# Designing a minibinder for a dinitrogenase iron-molybdenum cofactor biosynthesis domain-containing protein

The target, from Desulfovibrionaceae: MPPKPHHPFPTPPCRVCLACHGPRLATLLETATIFRCFALAPDGVAALASWTMPPGGLIALADLLTAADVGHLVCGGATCCCLAPFARRGIAVAAWISGDVADVLPAIAHNRLDALLAPGARPGRIASGPGRPGRPGRRDNLTELLRHE

The starting binder: MSFSFKIKLKIAKELAKEPSEDLKELLSYISKLVRKNPGGNPKIEYRIKHYFEYALYWIKDEKN

All structures and outcomes here are computed predictions, and none has been tested in the laboratory.

## Helices 1 and 2 of the binder

Problem: What happens to predicted binding if we go with K8G and E21R?

Solution: It gets much weaker. In helix 1, K8 lies against the target's L146 and E149, whereas glycine, with no side chain, makes no lasting contact. In helix 2, R21 brings a positive charge close to the target's R24. Either edit could contribute, and the binder shifts, pulling its I11 and L15 off the target's L142.

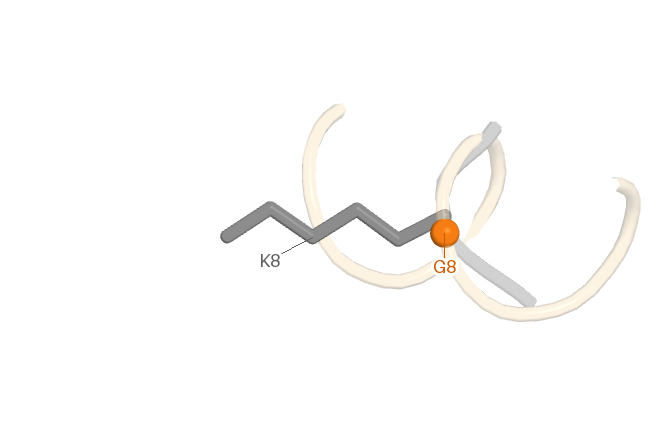
K8G, with the old binder laid onto the new pose, shows the old side chain in gray and the new residue in orange, while target residues, blue in these close-ups, are too distant to appear. These views use one predicted model apiece and draw its polar contacts as dashes; a bond that most other predictions lack is treated as absent in the text.

Problem: Is the mutant with A16V, L26Y and D61N a predicted improvement over the starting design?

Solution: No, it's a large step backward, with no reliable placement on the target. Beforehand, the binder's loop residue A16 has no regular contact, L26 rests on the target's T27 and L28, and D61 forms a salt bridge with the target's R122. Tyrosine may crowd its site and asparagine lacks the charge, but we cannot separate the effects.

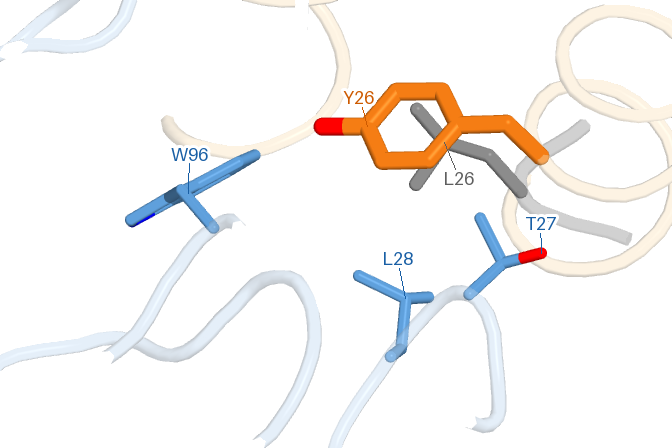
L26Y is shown with target residues T27, L28 and W96.

Problem: Will L15F and E25K let the binder engage the target more strongly?

Solution: No, far less strongly, by prediction. F15 keeps the leucine's contact with the target's L142 but loses a backbone hydrogen bond to R139. The binder's E25 pairs with the target's R24 and hydrogen-bonds to T27 and T31. Lysine reverses the charge and merely touches T27 in a shifted pose, making it the likelier cause.

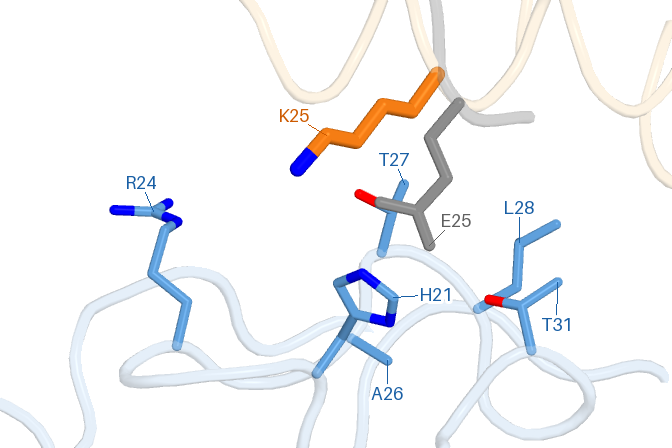
E25K is shown with target residues H21, R24, A26, T27, L28 and T31.

## Helix 3 and its neighbors

Problem: Suppose Y57D were present. Would this become a poorer binder in the model?

Solution: Yes, a poorer one is predicted. The helix 3 tyrosine covers the target's P2, P119 and G120. Aspartate retains only G120 and adds a salt bridge to the target's R147, which also has the binder's like-charged K60 nearby. The binder's E25 loosens from T27 too, so in this setting the new bridge apparently cannot repay the losses.

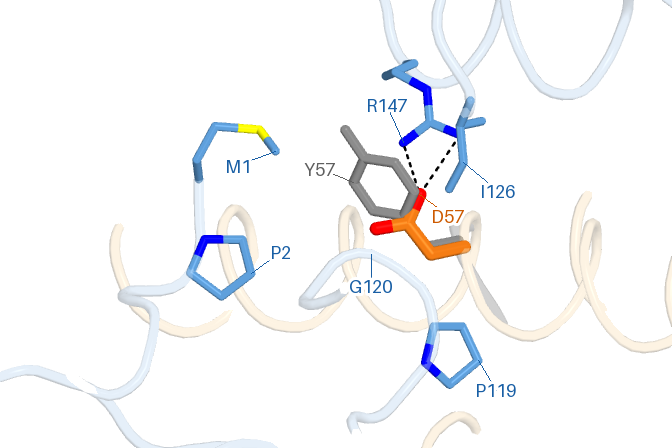
Y57D is shown with target residues including P2, P119, G120 and R147.

Problem: What is the expected binding outcome of H50V with Y54L?

Solution: Probably improved binding, and both edits are carried forward. The binder's H50 has no stable contact, while valine settles against the target's T79 and W96. L54 keeps the tyrosine's contact with W96 but gives up A118, which the binder's W58 picks up. New nonpolar packing at position 50 is a plausible explanation, though neither edit is tried alone.

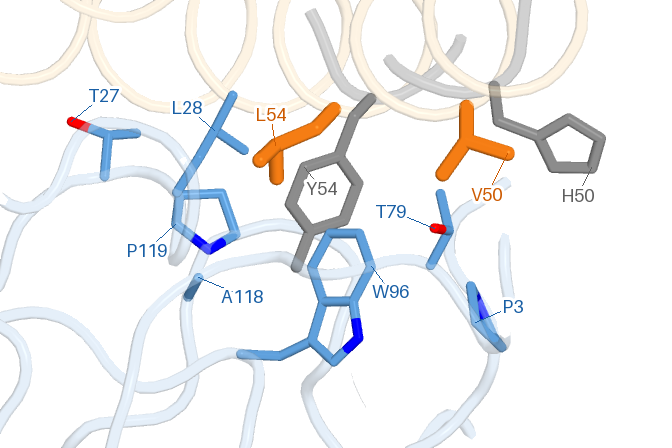
Y54L and H50V are shown with target residues including T79, W96 and A118.

Problem: What happens to predicted binding if we add E25H and L56N?

Solution: It falls sharply. H25 touches only the target's H21, losing the glutamate's salt bridge and hydrogen bonds. The binder's L56 sits against T143 and L146 on a target helix, and the more polar asparagine leaves that surface. Two anchors disappear together, and the pose moves.

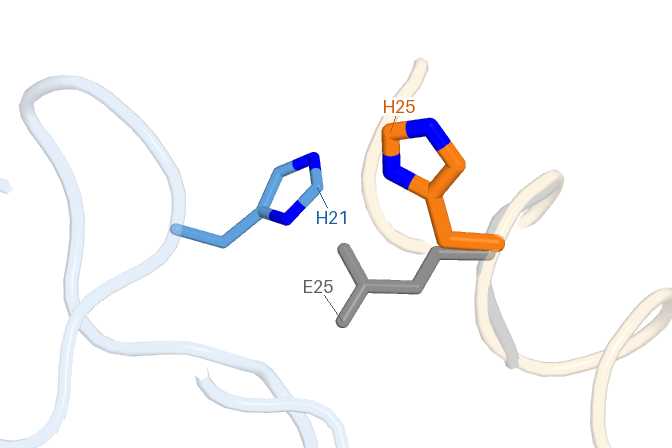
E25H is shown with target residue H21, the old binder laid onto the new pose.

Problem: Is the R47K and L56I mutant a predicted improvement over the best design so far?

Solution: No, it's on par, and neither edit is kept. K47 preserves the arginine's salt bridge to the target's E30, though not its contact with T79. I56 still meets the target's T143 and L146 and also reaches R147. Retaining positive charge at one site and nonpolar bulk at the other seems sufficient.

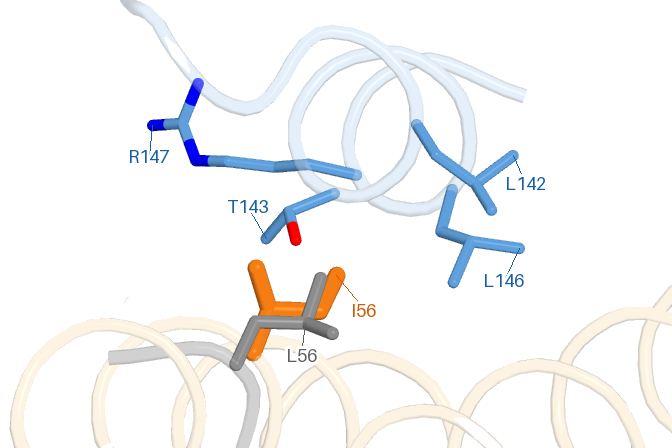
L56I is shown with target residues L142, T143, L146 and R147.

Problem: Will D22T, L56E and Y57H let the binder engage the target more strongly?

Solution: No, the prediction is less strongly. T22 keeps a backbone hydrogen bond to the target's T27 but loses the aspartate's pairing with R24. H57, like tyrosine, lies on the target's P119 and G120. E56 offers charge to a largely nonpolar patch and loses contact, which may help explain why the binder shifts and helix 1 lets go of the target's L142 and L146.

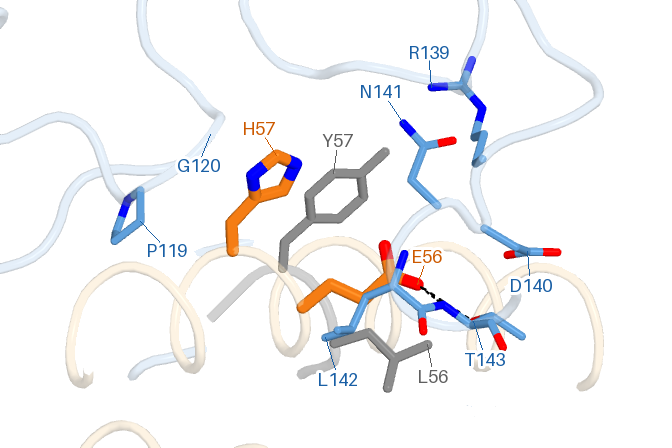
Y57H and L56E are shown with target residues including P119, G120, L142 and T143.

## Helix 2 and the target's R24 to T31

Problem: Suppose D22E were present. Would this become a poorer binder in the model?

Solution: No, a better one is predicted, and E22 stays. The longer side chain still rests on the target's R24 and the backbone bond to T27 remains, but the salt bridge goes. Local contacts therefore don't explain the gain. It may arise farther away, where the binder's K8 regains packing on the target's E149 and K63 pairs with the target's D140.

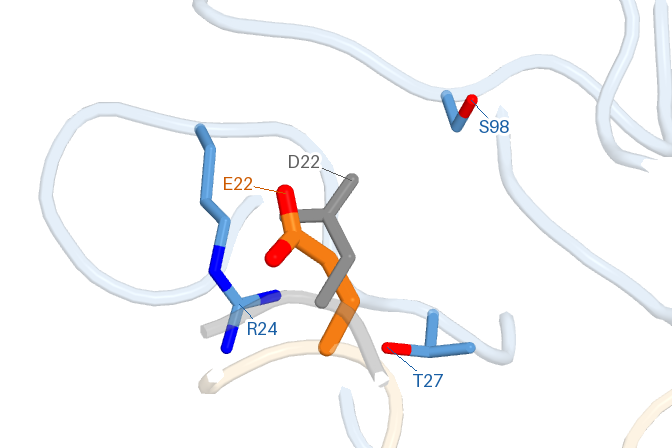
D22E is shown with target residues R24, T27 and S98.

Problem: What is the expected binding outcome of I11L with E25Q?

Solution: Probably greatly diminished binding. L11 touches the target's L146 just as isoleucine does. Q25 is nearly glutamate's shape but neutral, and it retains only the target's H21, losing R24, T27 and T31. The binder's E22 now pairs with R24, yet the charge seems to be needed at position 25 itself.

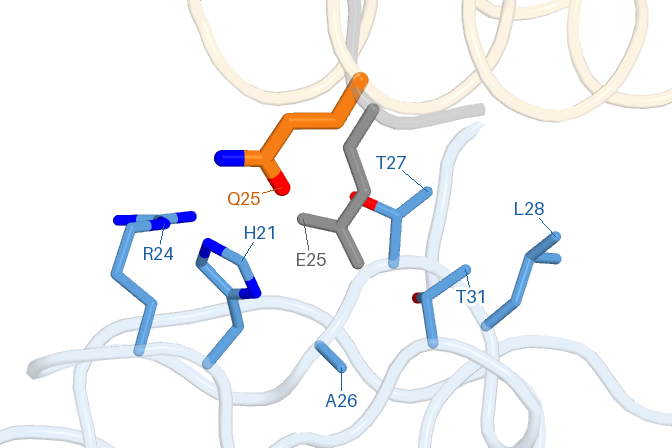
E25Q is shown with target residues H21, R24, A26, T27, L28 and T31.

Problem: What happens to predicted binding if we go with E22F and E25M?

Solution: It gets far weaker, and no dependable complex emerges. Both binder glutamates face the target's R24 and T27. Nonpolar replacements presumably suit this polar loop poorly, and methionine cannot reproduce the network around E25.

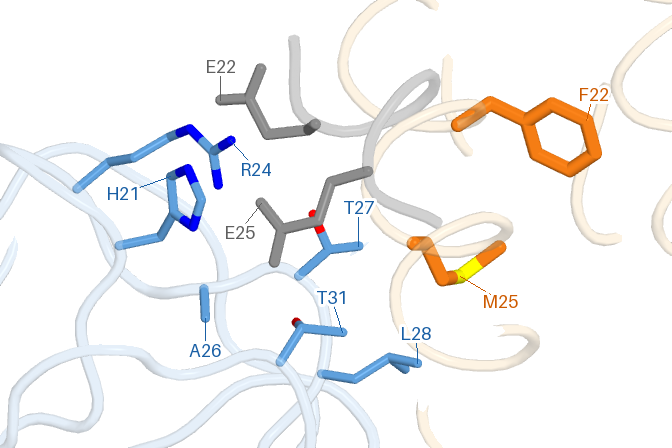
E25M and E22F, laid onto the earlier design's pose, are shown with target residues including R24, T27 and T31.

Problem: Is the E21P and Y29K mutant a predicted improvement over the best design so far?

Solution: No, it's a major step backward, with the binder's position left uncertain. E21 hydrogen-bonds to the target's R24 through its backbone, which proline might constrain. Y29 spreads over the target's L28, E30 and T31 and hydrogen-bonds to E30. Lysine could complement that acid but lacks the broad ring. Either edit may be responsible.

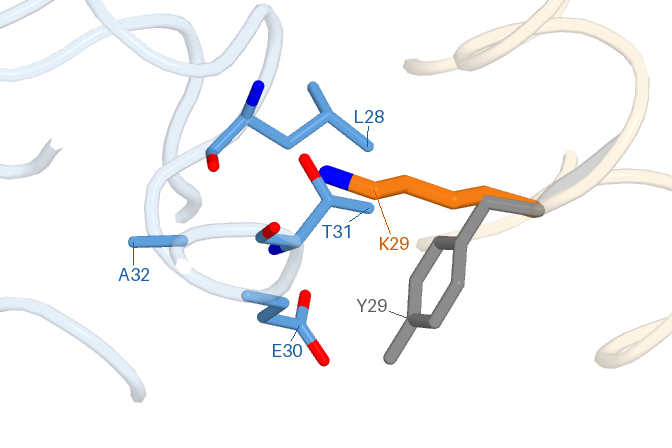
Y29K, laid onto the earlier design's pose, is shown with target residues L28, E30, T31 and A32.

Problem: Will E22H, R47W and E53L let the binder engage the target more strongly?

Solution: No, much less strongly is the prediction, and no convincing pose is found. H22 removes an acid beside the target's R24, and W47 cannot form the arginine's salt bridge to the target's E30. The binder's E53 only grazes the target's R147, so the first two edits look more suspect.

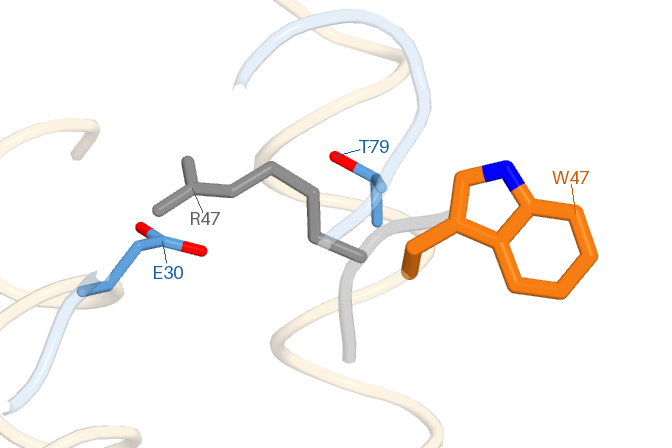
R47W, laid onto the earlier design's pose, is shown with target residues E30 and T79.

## Helix 3 and the target's E30, P119 and R147

Problem: Suppose D61R were present. Would this become a poorer binder in the model?

Solution: Yes, a poorer one is predicted. Both side chains touch the target's P119, but arginine replaces the salt bridge to the target's R122 with a charge of the same sign. That mismatch may unsettle helix 3, where W58 loses the target's T27 and A118, and Y51 loses A78.

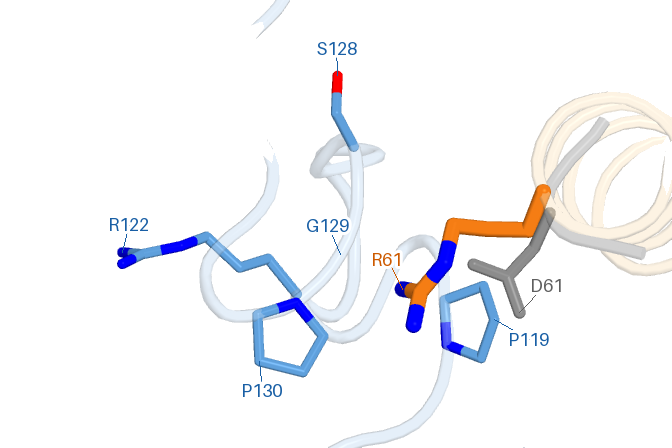
D61R is shown with target residues including P119 and R122.

Problem: What is the expected binding outcome of E25Q with Y51Q?

Solution: Probably severely diminished binding, with no trustworthy pose. Position 25 again loses its charge. The binder's Y51 contacts the target's L28, E30, A78 and T79 and hydrogen-bonds to E30. Glutamine can form hydrogen bonds, but is unlikely to fill that space as a ring does.

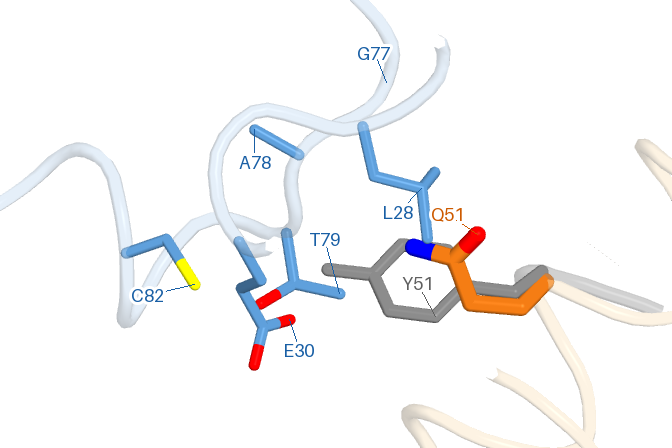
Y51Q, laid onto the earlier design's pose, is shown with target residues including L28, E30, A78 and T79.

Problem: What happens to predicted binding if we go with Y51K, L56F and Y57W?

Solution: It weakens greatly, and the binder finds no settled position. K51 removes the ring beside the target's L28 and E30. F56 adds bulk where leucine meets the target's T143 and L146, as does W57 where tyrosine meets P119, G120 and R147. Lost packing and crowding are both possible.

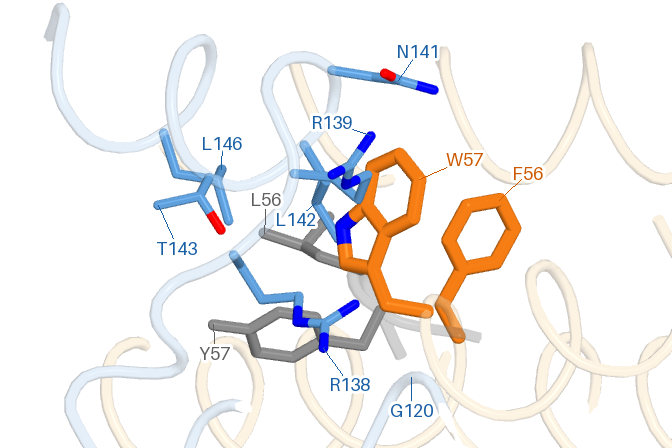
Y57W and L56F are shown with target residues including G120, L142, T143 and L146.

Problem: Is the mutant with I11V, Y51L and E53K a predicted improvement over the best design so far?

Solution: No, it's a step backward. The shorter V11 loses the target's L146, and L51 keeps only L28 of the tyrosine's partners. Position 53 moves from the edge of the target's R147 to L142 as the binder repositions. New contacts, including the binder's V50 on the target's L145 and L146, apparently fail to compensate.

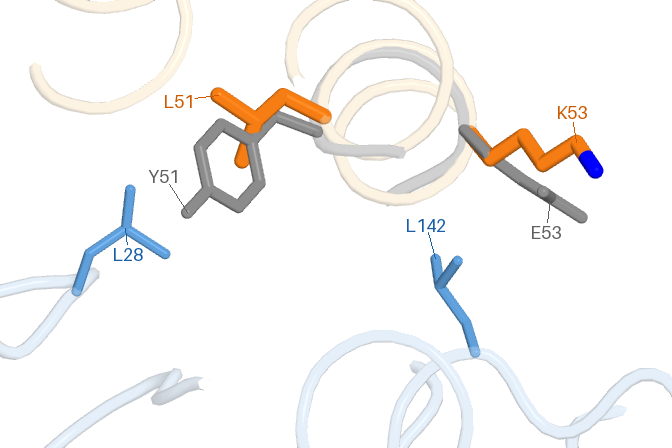
Y51L and E53K are shown with target residues L28 and L142, the old binder laid onto the new pose.

Problem: Will E21R, E22Y and D61Q let the binder engage the target more strongly?

Solution: No, far less strongly in the prediction, which yields no credible pose. Two acids beside the target's R24 give way to a positive charge and a ring, while Q61 cannot form the salt bridge to the target's R122. Poorer charge matching is a reasonable guess.

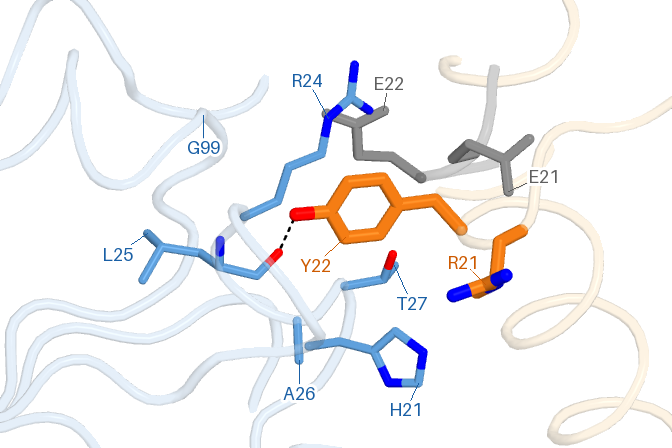
E22Y and E21R are shown with target residues including H21, R24 and T27.

Problem: Suppose L54Y, Y57D and D61Y were present. Would this become a poorer binder in the model?

Solution: No, a better one is predicted, and all three are kept. Where leucine touches only the target's W96, the restored Y54 spans T27, L28, W96 and A118. D57 forms a salt bridge to the target's R147 and this time holds both P119 and G120. Y61 stays on P119 but gives up the bridge to R122. Since Y57D alone is predicted to weaken the starting design, its value seems to depend on its surroundings, and no single edit earns the credit.

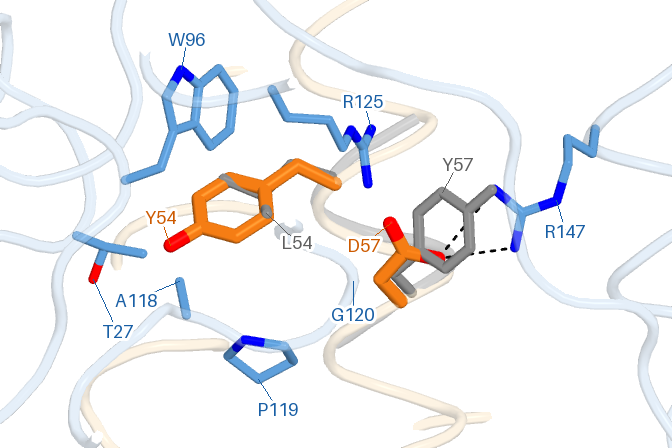
Y57D and L54Y are shown with target residues including T27, W96, A118, P119, G120 and R147.

## What the target wants from a binder

The best design overall carries D22E, H50V, Y57D and D61Y, and is predicted to bind far better than the start, with a confidently modelled interface: MSFSFKIKLKIAKELAKEPSEELKELLSYISKLVRKNPGGNPKIEYRIKVYFEYALDWIKYEKN

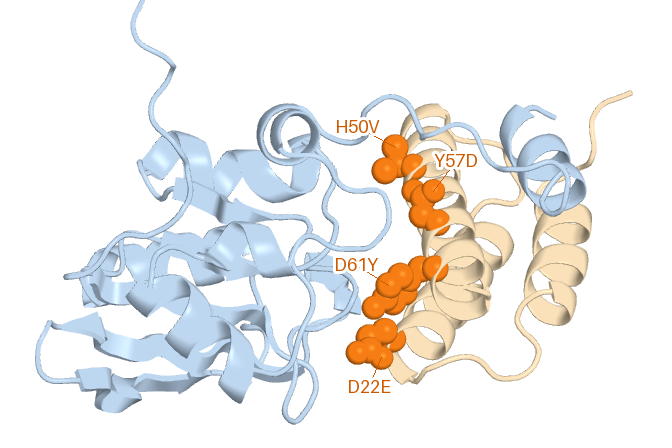
The whole final complex shows the target in pale blue, the binder in pale orange and the side chains that differ from the start as orange spheres.

The predictions favor glutamate at binder position 25, facing the target's R24, T27 and T31. Every mutant replacing it fares far worse, although each carries another edit. Nearby, they prefer glutamate to aspartate at binder position 22. Around the target's L28 and E30, they favor the binder's L26, tyrosines at 29 and 51, and a positive charge at 47.

The target's T79 and W96 appear to suit valine at binder position 50, with Y54 alongside. Its helix from L142 to R147 is met by the binder's K8, I11 and L15, and by leucine or isoleucine at 56. Near the target's P119, the predictions favor W58 with D57 and Y61, the latter two as part of a combination.

They argue against positive charge facing the target's R24 or R122, polar residues at binder position 56, and removing the rings at 29 and 51. A new salt bridge is no guarantee of better predicted binding when the surrounding packing is lost.